# Redesigning a nanobody against an AlpA family protein

The target was an AlpA family phage regulatory protein from Idiomarinaceae, possibly a single domain of it: MSQQSKKRTQASLSAPFDKYIDEKLRAEITGISRTTWWRLERQGKTPPVYRIGQMKRWLLSEILEYFTD

The starting binder was a 125-residue nanobody: QVQLVETGGGLVQAGGSLRLSCAASGRTFSITFTAWFRQAPGTEREFVALIYDNGKPDYADSVKGRFVISRDNDKNMAYLQMNSLKSEDTAIYYCGAMTSISKEGSDNPGPKVYWGQGTQVTVSS

Predicted complex (target, then binder):
């Protein structure tokens, strides 16, 4: 049982220094549809996704860094 | 190329106000949203606020009610009005903007994000 090394996920992925965004906001800020995003995920071409319960979430900073030119 | 420049930082007493500006220059056509982050020495970069091209804002809980983000569509400017400043607000403030450099080119079909160099805000008690 090594749950101490994974306790960040237990707190519903609290990120007090960043903003978790949902699928709607992810699509709005990137301009990438849900269907296109799913295909990019299959290709390994998206930033990490986090799950809070059954909901998908992204960190805003990670999305911005991924698309930084 | 898009360049972002933050201005308006400086030294202010606690309880005071400052207004930061984020100006985009170059071939800036379509900024889909602008965000402010901040970073104090020895800390992680922290989300502050964002605003869409349509003016819809969102805020970190730590600044909600004190900071107001706004946008001037005619000038491709975003602003962060910071009121009731606290010493905890001391940081370098960075603006970032996502653009839709839109036409499907073979090179870069997705969005691109640009960052400014930062402006220092210091709140003395």

Let's look first at the site, numbering each chain sequentially rather than by an antibody scheme. The target offered a largely hydrophobic helical surface made of Leu25, Ile29, Leu60, Leu64 and Phe67, flanked by loops carrying Phe17, Lys19 and Asp69. The nanobody covered it with its CDR loops and framework residues Phe37, Phe47 and Trp115, pairing backbones with the target at either end.

Every structure and binding change here was predicted by computer, and none was measured. Each variant was built from and compared with the best design so far, the incumbent.

## T32R + V113A

In the binder, CDR1's Thr32 only grazed target Ile29, while CDR3's Val113 packed against Leu64 and Phe67 and paired backbones with Phe67 and Asp69. The result was a predicted gain, and both mutations were kept. Arg32 hydrogen-bonded to the backbone of target Glu28 and lay against Gly31. Ala113 lost only the Asp69 bond, and binder Met98 picked up Thr30, Ile63 and Leu64. Arginine's reach may have helped, though neither mutation was tested alone.

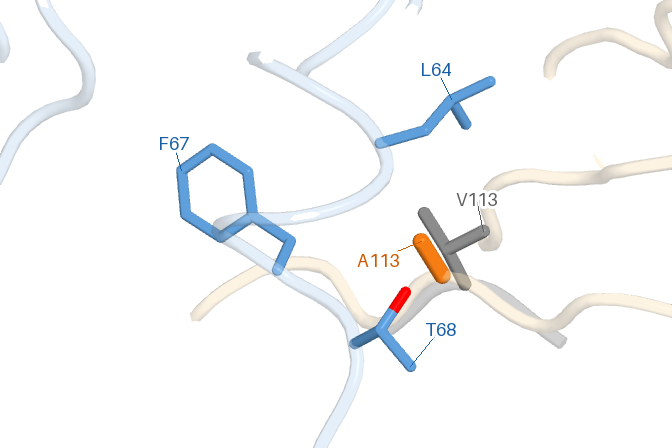
V113A beside Leu64, Phe67 and Thr68, with the old side chain gray, the new one orange and target residues blue. Throughout, dashed lines are the polar contacts of just the one model drawn; the text follows the consensus of the predictions, so the two can differ.

## D58F + A97G

Asp58, in the binder's CDR2, formed a salt bridge with target Lys19, and Ala97 brushed Leu64. This variant was predicted to impair binding. Phe58 still leaned on Lys19 but could not pair with its charge, while Gly97 stayed marginal. The missing bridge seemed the likelier cause.

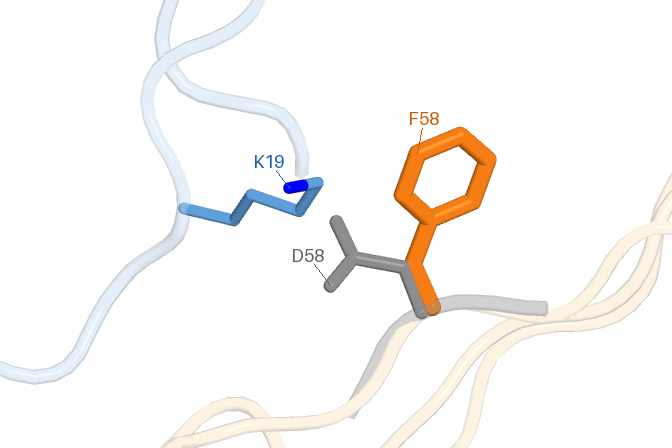
D58F next to target Lys19.

## L50I + A113Q

Binder Leu50 rested against target Lys19, and Ala113 against Leu64 and Phe67. A large predicted loss followed, with no reliable binding pose to inspect. Isoleucine's early branch or glutamine's polar amide might have fitted poorly, but that remained conjecture.

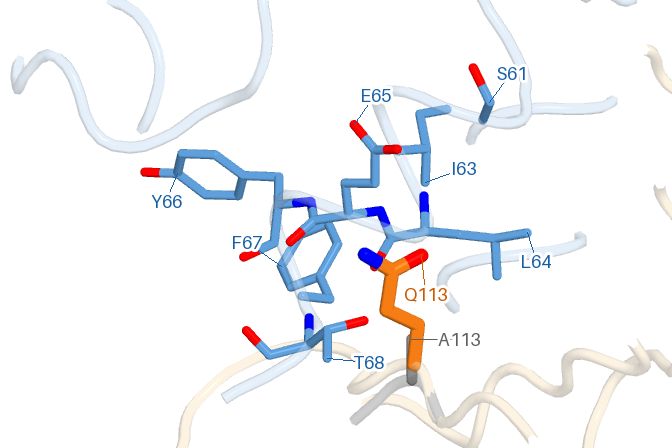
A113Q overlaid on the earlier pose, near target Leu64, Phe67 and Thr68.

## A35G + L50R

Here the binder changed at Ala35, which skimmed target Leu60, and again at Leu50, beside Lys19. Binding was predicted to be severely impaired, and no convincing complex emerged. Arginine could have been repelled by Lys19, and glycine could have loosened the nanobody's fold.

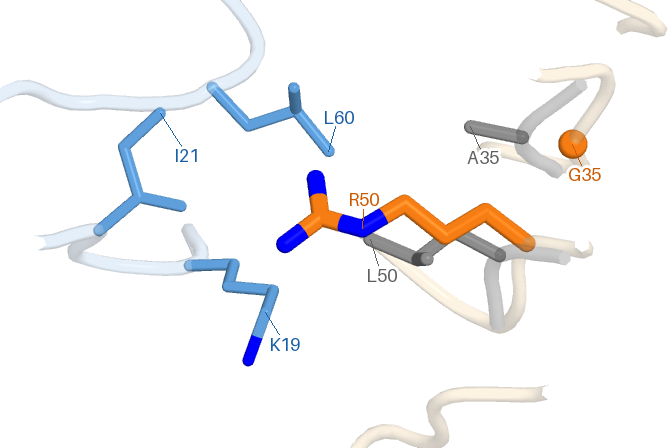
L50R and A35G overlaid on the earlier pose, with target Lys19, Ile21 and Leu60.

## K56R + A113F

CDR2's Lys56 had no lasting contact with the target, while Ala113 sat on Leu64 and Phe67. The pair was predicted to improve binding and became the incumbent. Arg56 formed a salt bridge with target Glu28, and Phe113 packed on Leu64 and restored the backbone bond to Asp69. These additions apparently outweighed several losses, including binder Arg45's bridge to Glu65.

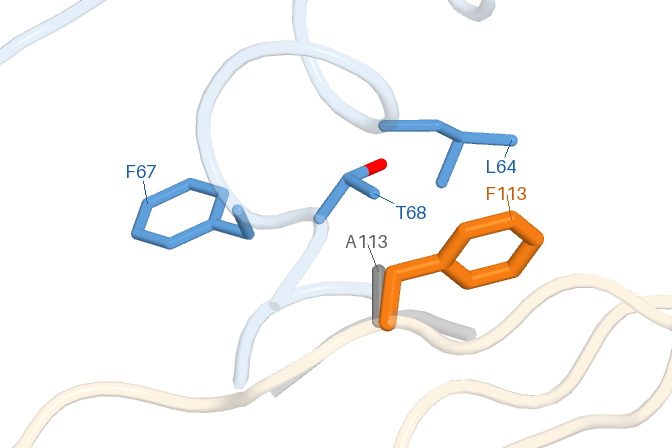
A113F among target Leu64, Phe67 and Thr68.

## R56Y + M98Y

Now binder Arg56 bridged to target Glu28, and CDR3's Met98 touched Phe67. Putting tyrosine at both brought a steep predicted loss and left the pose uncertain. Tyrosine could not supply arginine's charge, and its rigid ring may have crowded a space that suited flexible methionine.

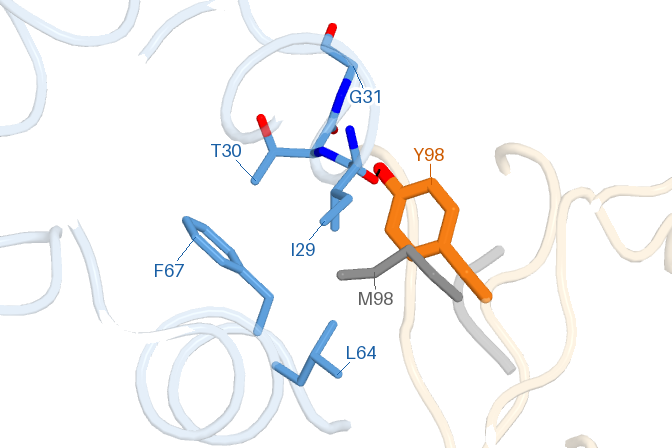
M98Y with target Ile29, Thr30, Leu64 and Phe67.

## M98I + F113Y

Binder Met98 lay against target Phe67, and Phe113 against Leu64. Conservative as they looked, these mutations were predicted to impair binding sharply. No trustworthy pose was found, so we can only suspect the added branch at 98 or the hydroxyl near a hydrophobic surface at 113.

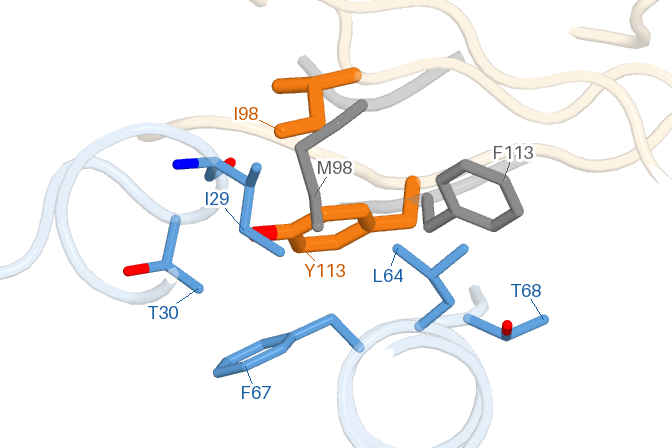
F113Y and M98I overlaid on the earlier pose, near target Ile29, Leu64 and Phe67.

## F33V + F113T

Two binder rings were replaced: CDR1's Phe33, on target Ile29 and Leu64, and Phe113, also on Leu64. Predicted binding was essentially unchanged, so the incumbent stayed. Val33 hardly reached Ile29, but Thr113 hydrogen-bonded to Leu64's backbone, packed on Leu64 and Thr68, and kept the backbone pairing. The bridge from binder Arg45 to Glu65 also returned. Polar gains may have balanced the lost packing.

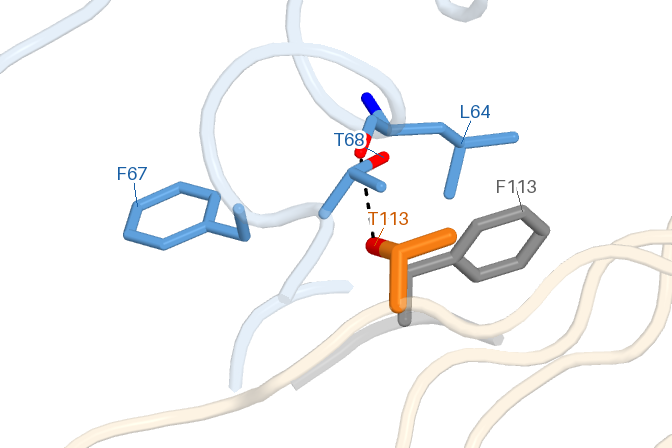
F113T beside target Leu64, Phe67 and Thr68.

## D58W + F113L

Binder Asp58 was paired with target Lys19, while Phe113 covered Leu64. The predicted loss was large, and no dependable pose remained. Leucine kept position 113 hydrophobic, so exchanging a salt bridge for bulky tryptophan was the more obvious suspect, though an unproven one.

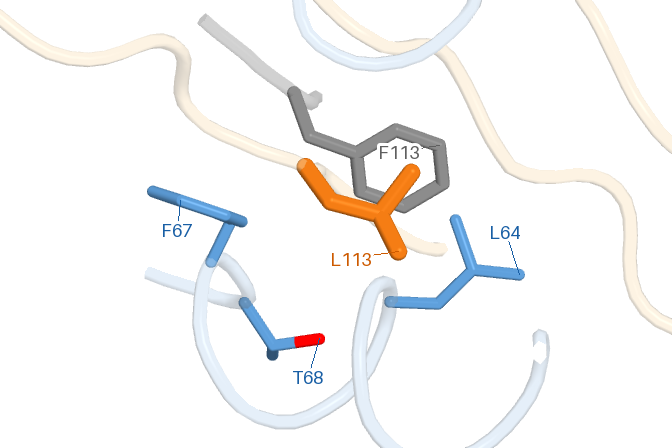
F113L with target Leu64, Phe67 and Thr68.

## M98N + P111V

In CDR3, Met98 touched target Phe67, and Pro111 nestled among Thr30, Ile32 and Phe67. This combination was predicted to impair binding. The pose shifted: Asn98 hydrogen-bonded to Ile29's backbone and Val111 paired backbones with Thr30, but both left Phe67, and binder Arg32 lost its bond to Glu28. The new hydrogen bonds apparently did not repay those losses.

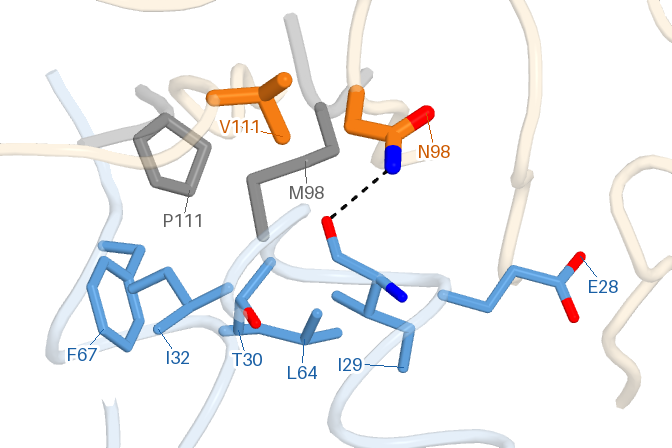
P111V and M98N near target Ile29, Thr30, Ile32 and Phe67.

## D58Y + Y114I

Binder Asp58 held target Lys19, and CDR3's Tyr114 lay against Asp69. The outcome was a predicted loss. Tyr58 packed on Leu25 instead, and Ile114 made no stable contact. Binder Tyr52 gained a hydrogen bond to Glu28 and Lys112 a bridge to Asp69, seemingly too little to compensate.

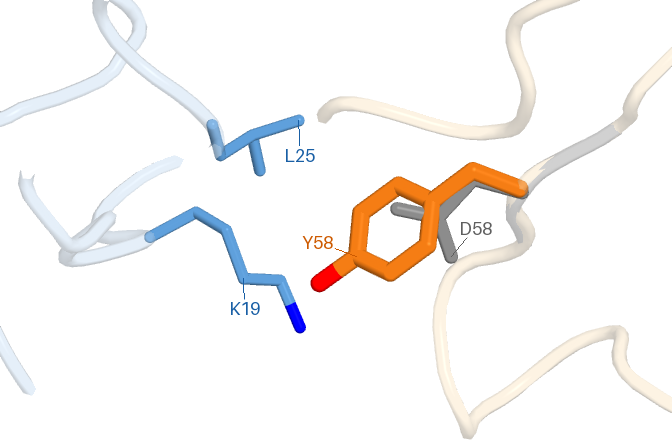
D58Y with target Lys19 and Leu25, the old binder overlaid on the new pose.

## F33R + F113Y

Binder Phe33 and Phe113 shared target Leu64, with Phe33 also covering Ile29. These mutations produced a heavy predicted loss, without a credible pose. A charge on that hydrophobic patch would probably be costly. Tyr113 had now appeared in two such variants, although never by itself.

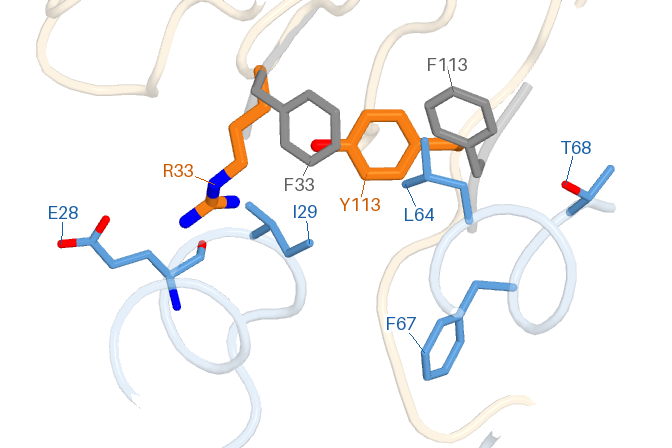
F113Y and F33R overlaid on the earlier pose, near target Ile29, Leu64 and Phe67.

## F33Y + P111M

Binder Phe33 spanned target Ile29 and Leu64, and Pro111 fitted against Thr30, Ile32 and Phe67. Binding was predicted to be greatly impaired, and the complex could not be placed with confidence. Burying a hydroxyl or giving up proline's rigidity might each have contributed.

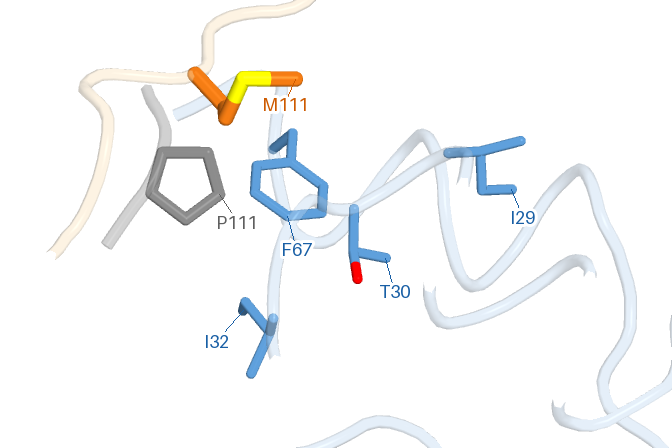
P111M among target Ile29, Thr30, Ile32 and Phe67.

## R56I + K112S

This variant removed two positive charges from the binder: Arg56, bridged to target Glu28, and Lys112, resting on Asp69. It gave a large predicted loss. Ile56 lost hold of the target, and Ser112 only brushed Phe67 and Asp69. Both acidic residues probably favored long, basic partners.

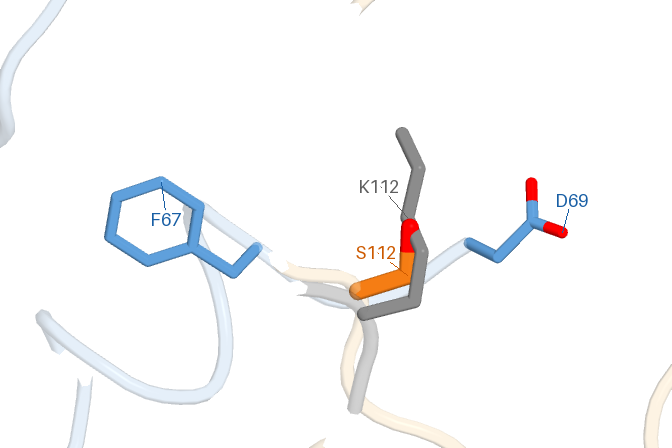
K112S near target Phe67 and Asp69.

## R56H + F113V

Binder Arg56, the partner of target Glu28, changed along with Phe113, on Leu64. The pair was predicted to impair binding greatly. Val113 packed on Leu64 and Phe67 with its backbone bonds intact, whereas His56 found no steady partner. That pointed toward position 56, where histidine is shorter and mostly uncharged.

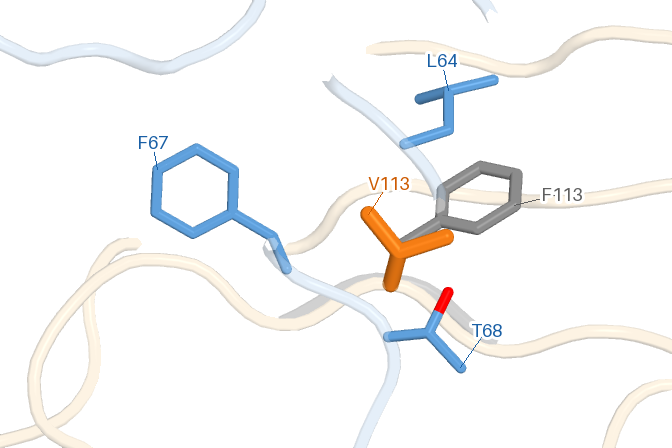
F113V against target Leu64, Phe67 and Thr68.

## D107N + Y114K

In CDR3, Asp107 made no regular target contact, and Tyr114 packed on Asp69. The variant registered a predicted loss. Neither new residue engaged the target, even though lysine could in principle pair with aspartate. Losing the tyrosine's packing was a plausible cause.

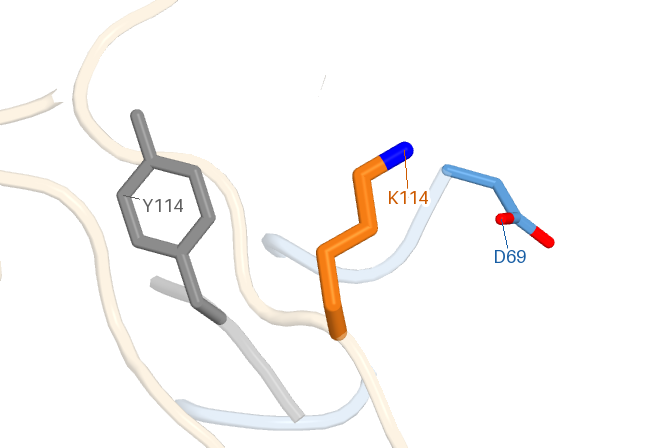
Y114K near target Asp69.

## R32F + F33L

Binder Arg32 bonded to target Glu28's backbone and lay along Thr30 and Gly31, while Phe33 covered Ile29 and Leu64. A major predicted loss resulted. Phe32 retained only Gly31, and Leu33 only Ile29. Since a smaller residue at 33 had been tolerated alongside Thr113, the lost hydrogen bond may have mattered more.

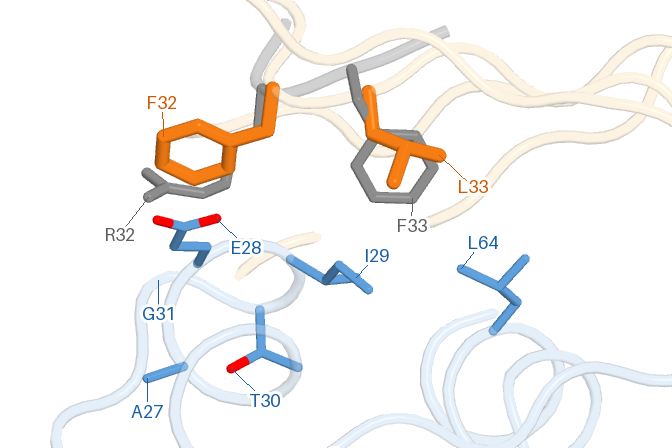
R32F and F33L with target Glu28, Ile29, Gly31 and Leu64.

## P111F + Y114I

Binder Pro111 packed on target Thr30, Ile32 and Phe67, and Tyr114 on Asp69. Replacing them was predicted to impair binding severely. Despite its size, Phe111 merely skimmed Thr30, Gly31 and Phe67, and Ile114 again failed to engage. Proline's compact shape seemed to count for more than hydrophobic bulk.

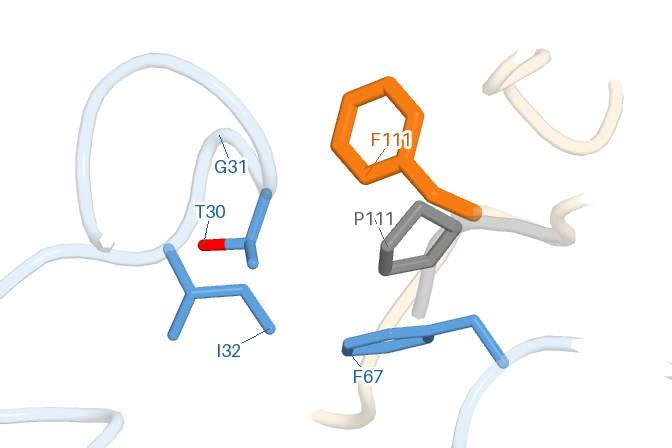
P111F beside target Thr30, Gly31, Ile32 and Phe67.

## Y52L + K112R

CDR2's Tyr52 packed on target Leu25 and Ile29, and Lys112 lay against Asp69 without a steady salt bridge. This gave a predicted gain, and both mutations were kept. Leu52 packed on Leu25 and Glu28, while Arg112 bridged to Asp69. Arginine's broad charged group may have paired better with the carboxylate, though leucine's share could not be separated.

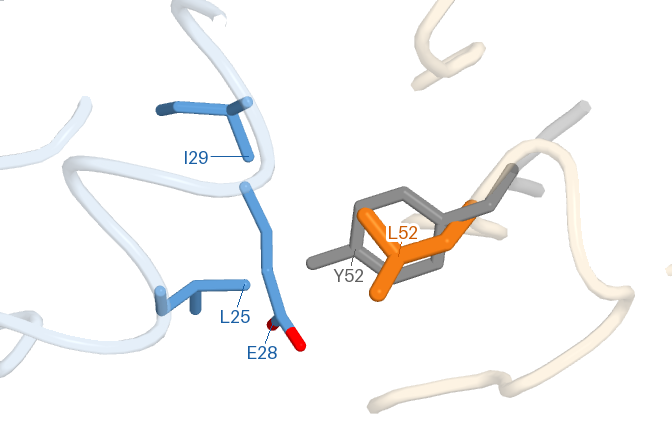
Y52L with target Leu25, Glu28 and Ile29.

## The resulting design

That variant was the best overall, carrying T32R + Y52L + K56R + K112R + V113F: QVQLVETGGGLVQAGGSLRLSCAASGRTFSIRFTAWFRQAPGTEREFVALILDNGRPDYADSVKGRFVISRDNDKNMAYLQMNSLKSEDTAIYYCGAMTSISKEGSDNPGPRFYWGQGTQVTVSS

It showed a large predicted gain over the start, and its modelled interface was moderately confident.

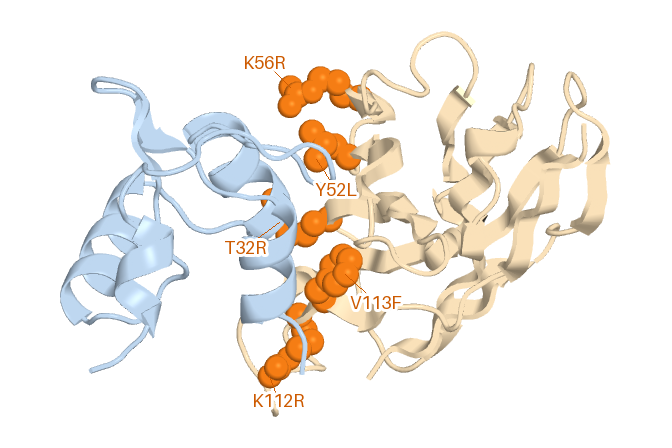
The final complex, with the target pale blue, the binder pale orange and side chains that differ from the start as orange spheres.

## What this target wants

So what should you take away? The predictions favored a hydrophobic center with matched charges around it. In the center, binder Phe33, Phe37, Phe47, Met98, Pro111 and Phe113 covered target Ile29, Leu60, Leu64 and Phe67, with Leu52 on Leu25. Phe47 and Phe113 also paired backbones with Phe17 and Phe67. Position 113 accepted alanine, threonine or phenylalanine in suitable company, whereas every variant replacing Met98 or Pro111 brought a predicted loss.

Around the edge, the predictions favored arginine at 32 for Glu28's backbone, at 56 for its carboxylate and at 112 for Asp69, together with aspartate at 58 for Lys19. They argued against trading those residues for uncharged ones, replacing Leu50 or Tyr114, and placing arginine or tyrosine at 33 or glutamine or tyrosine at 113. Because the mutations always came in pairs, each preference remains an inference.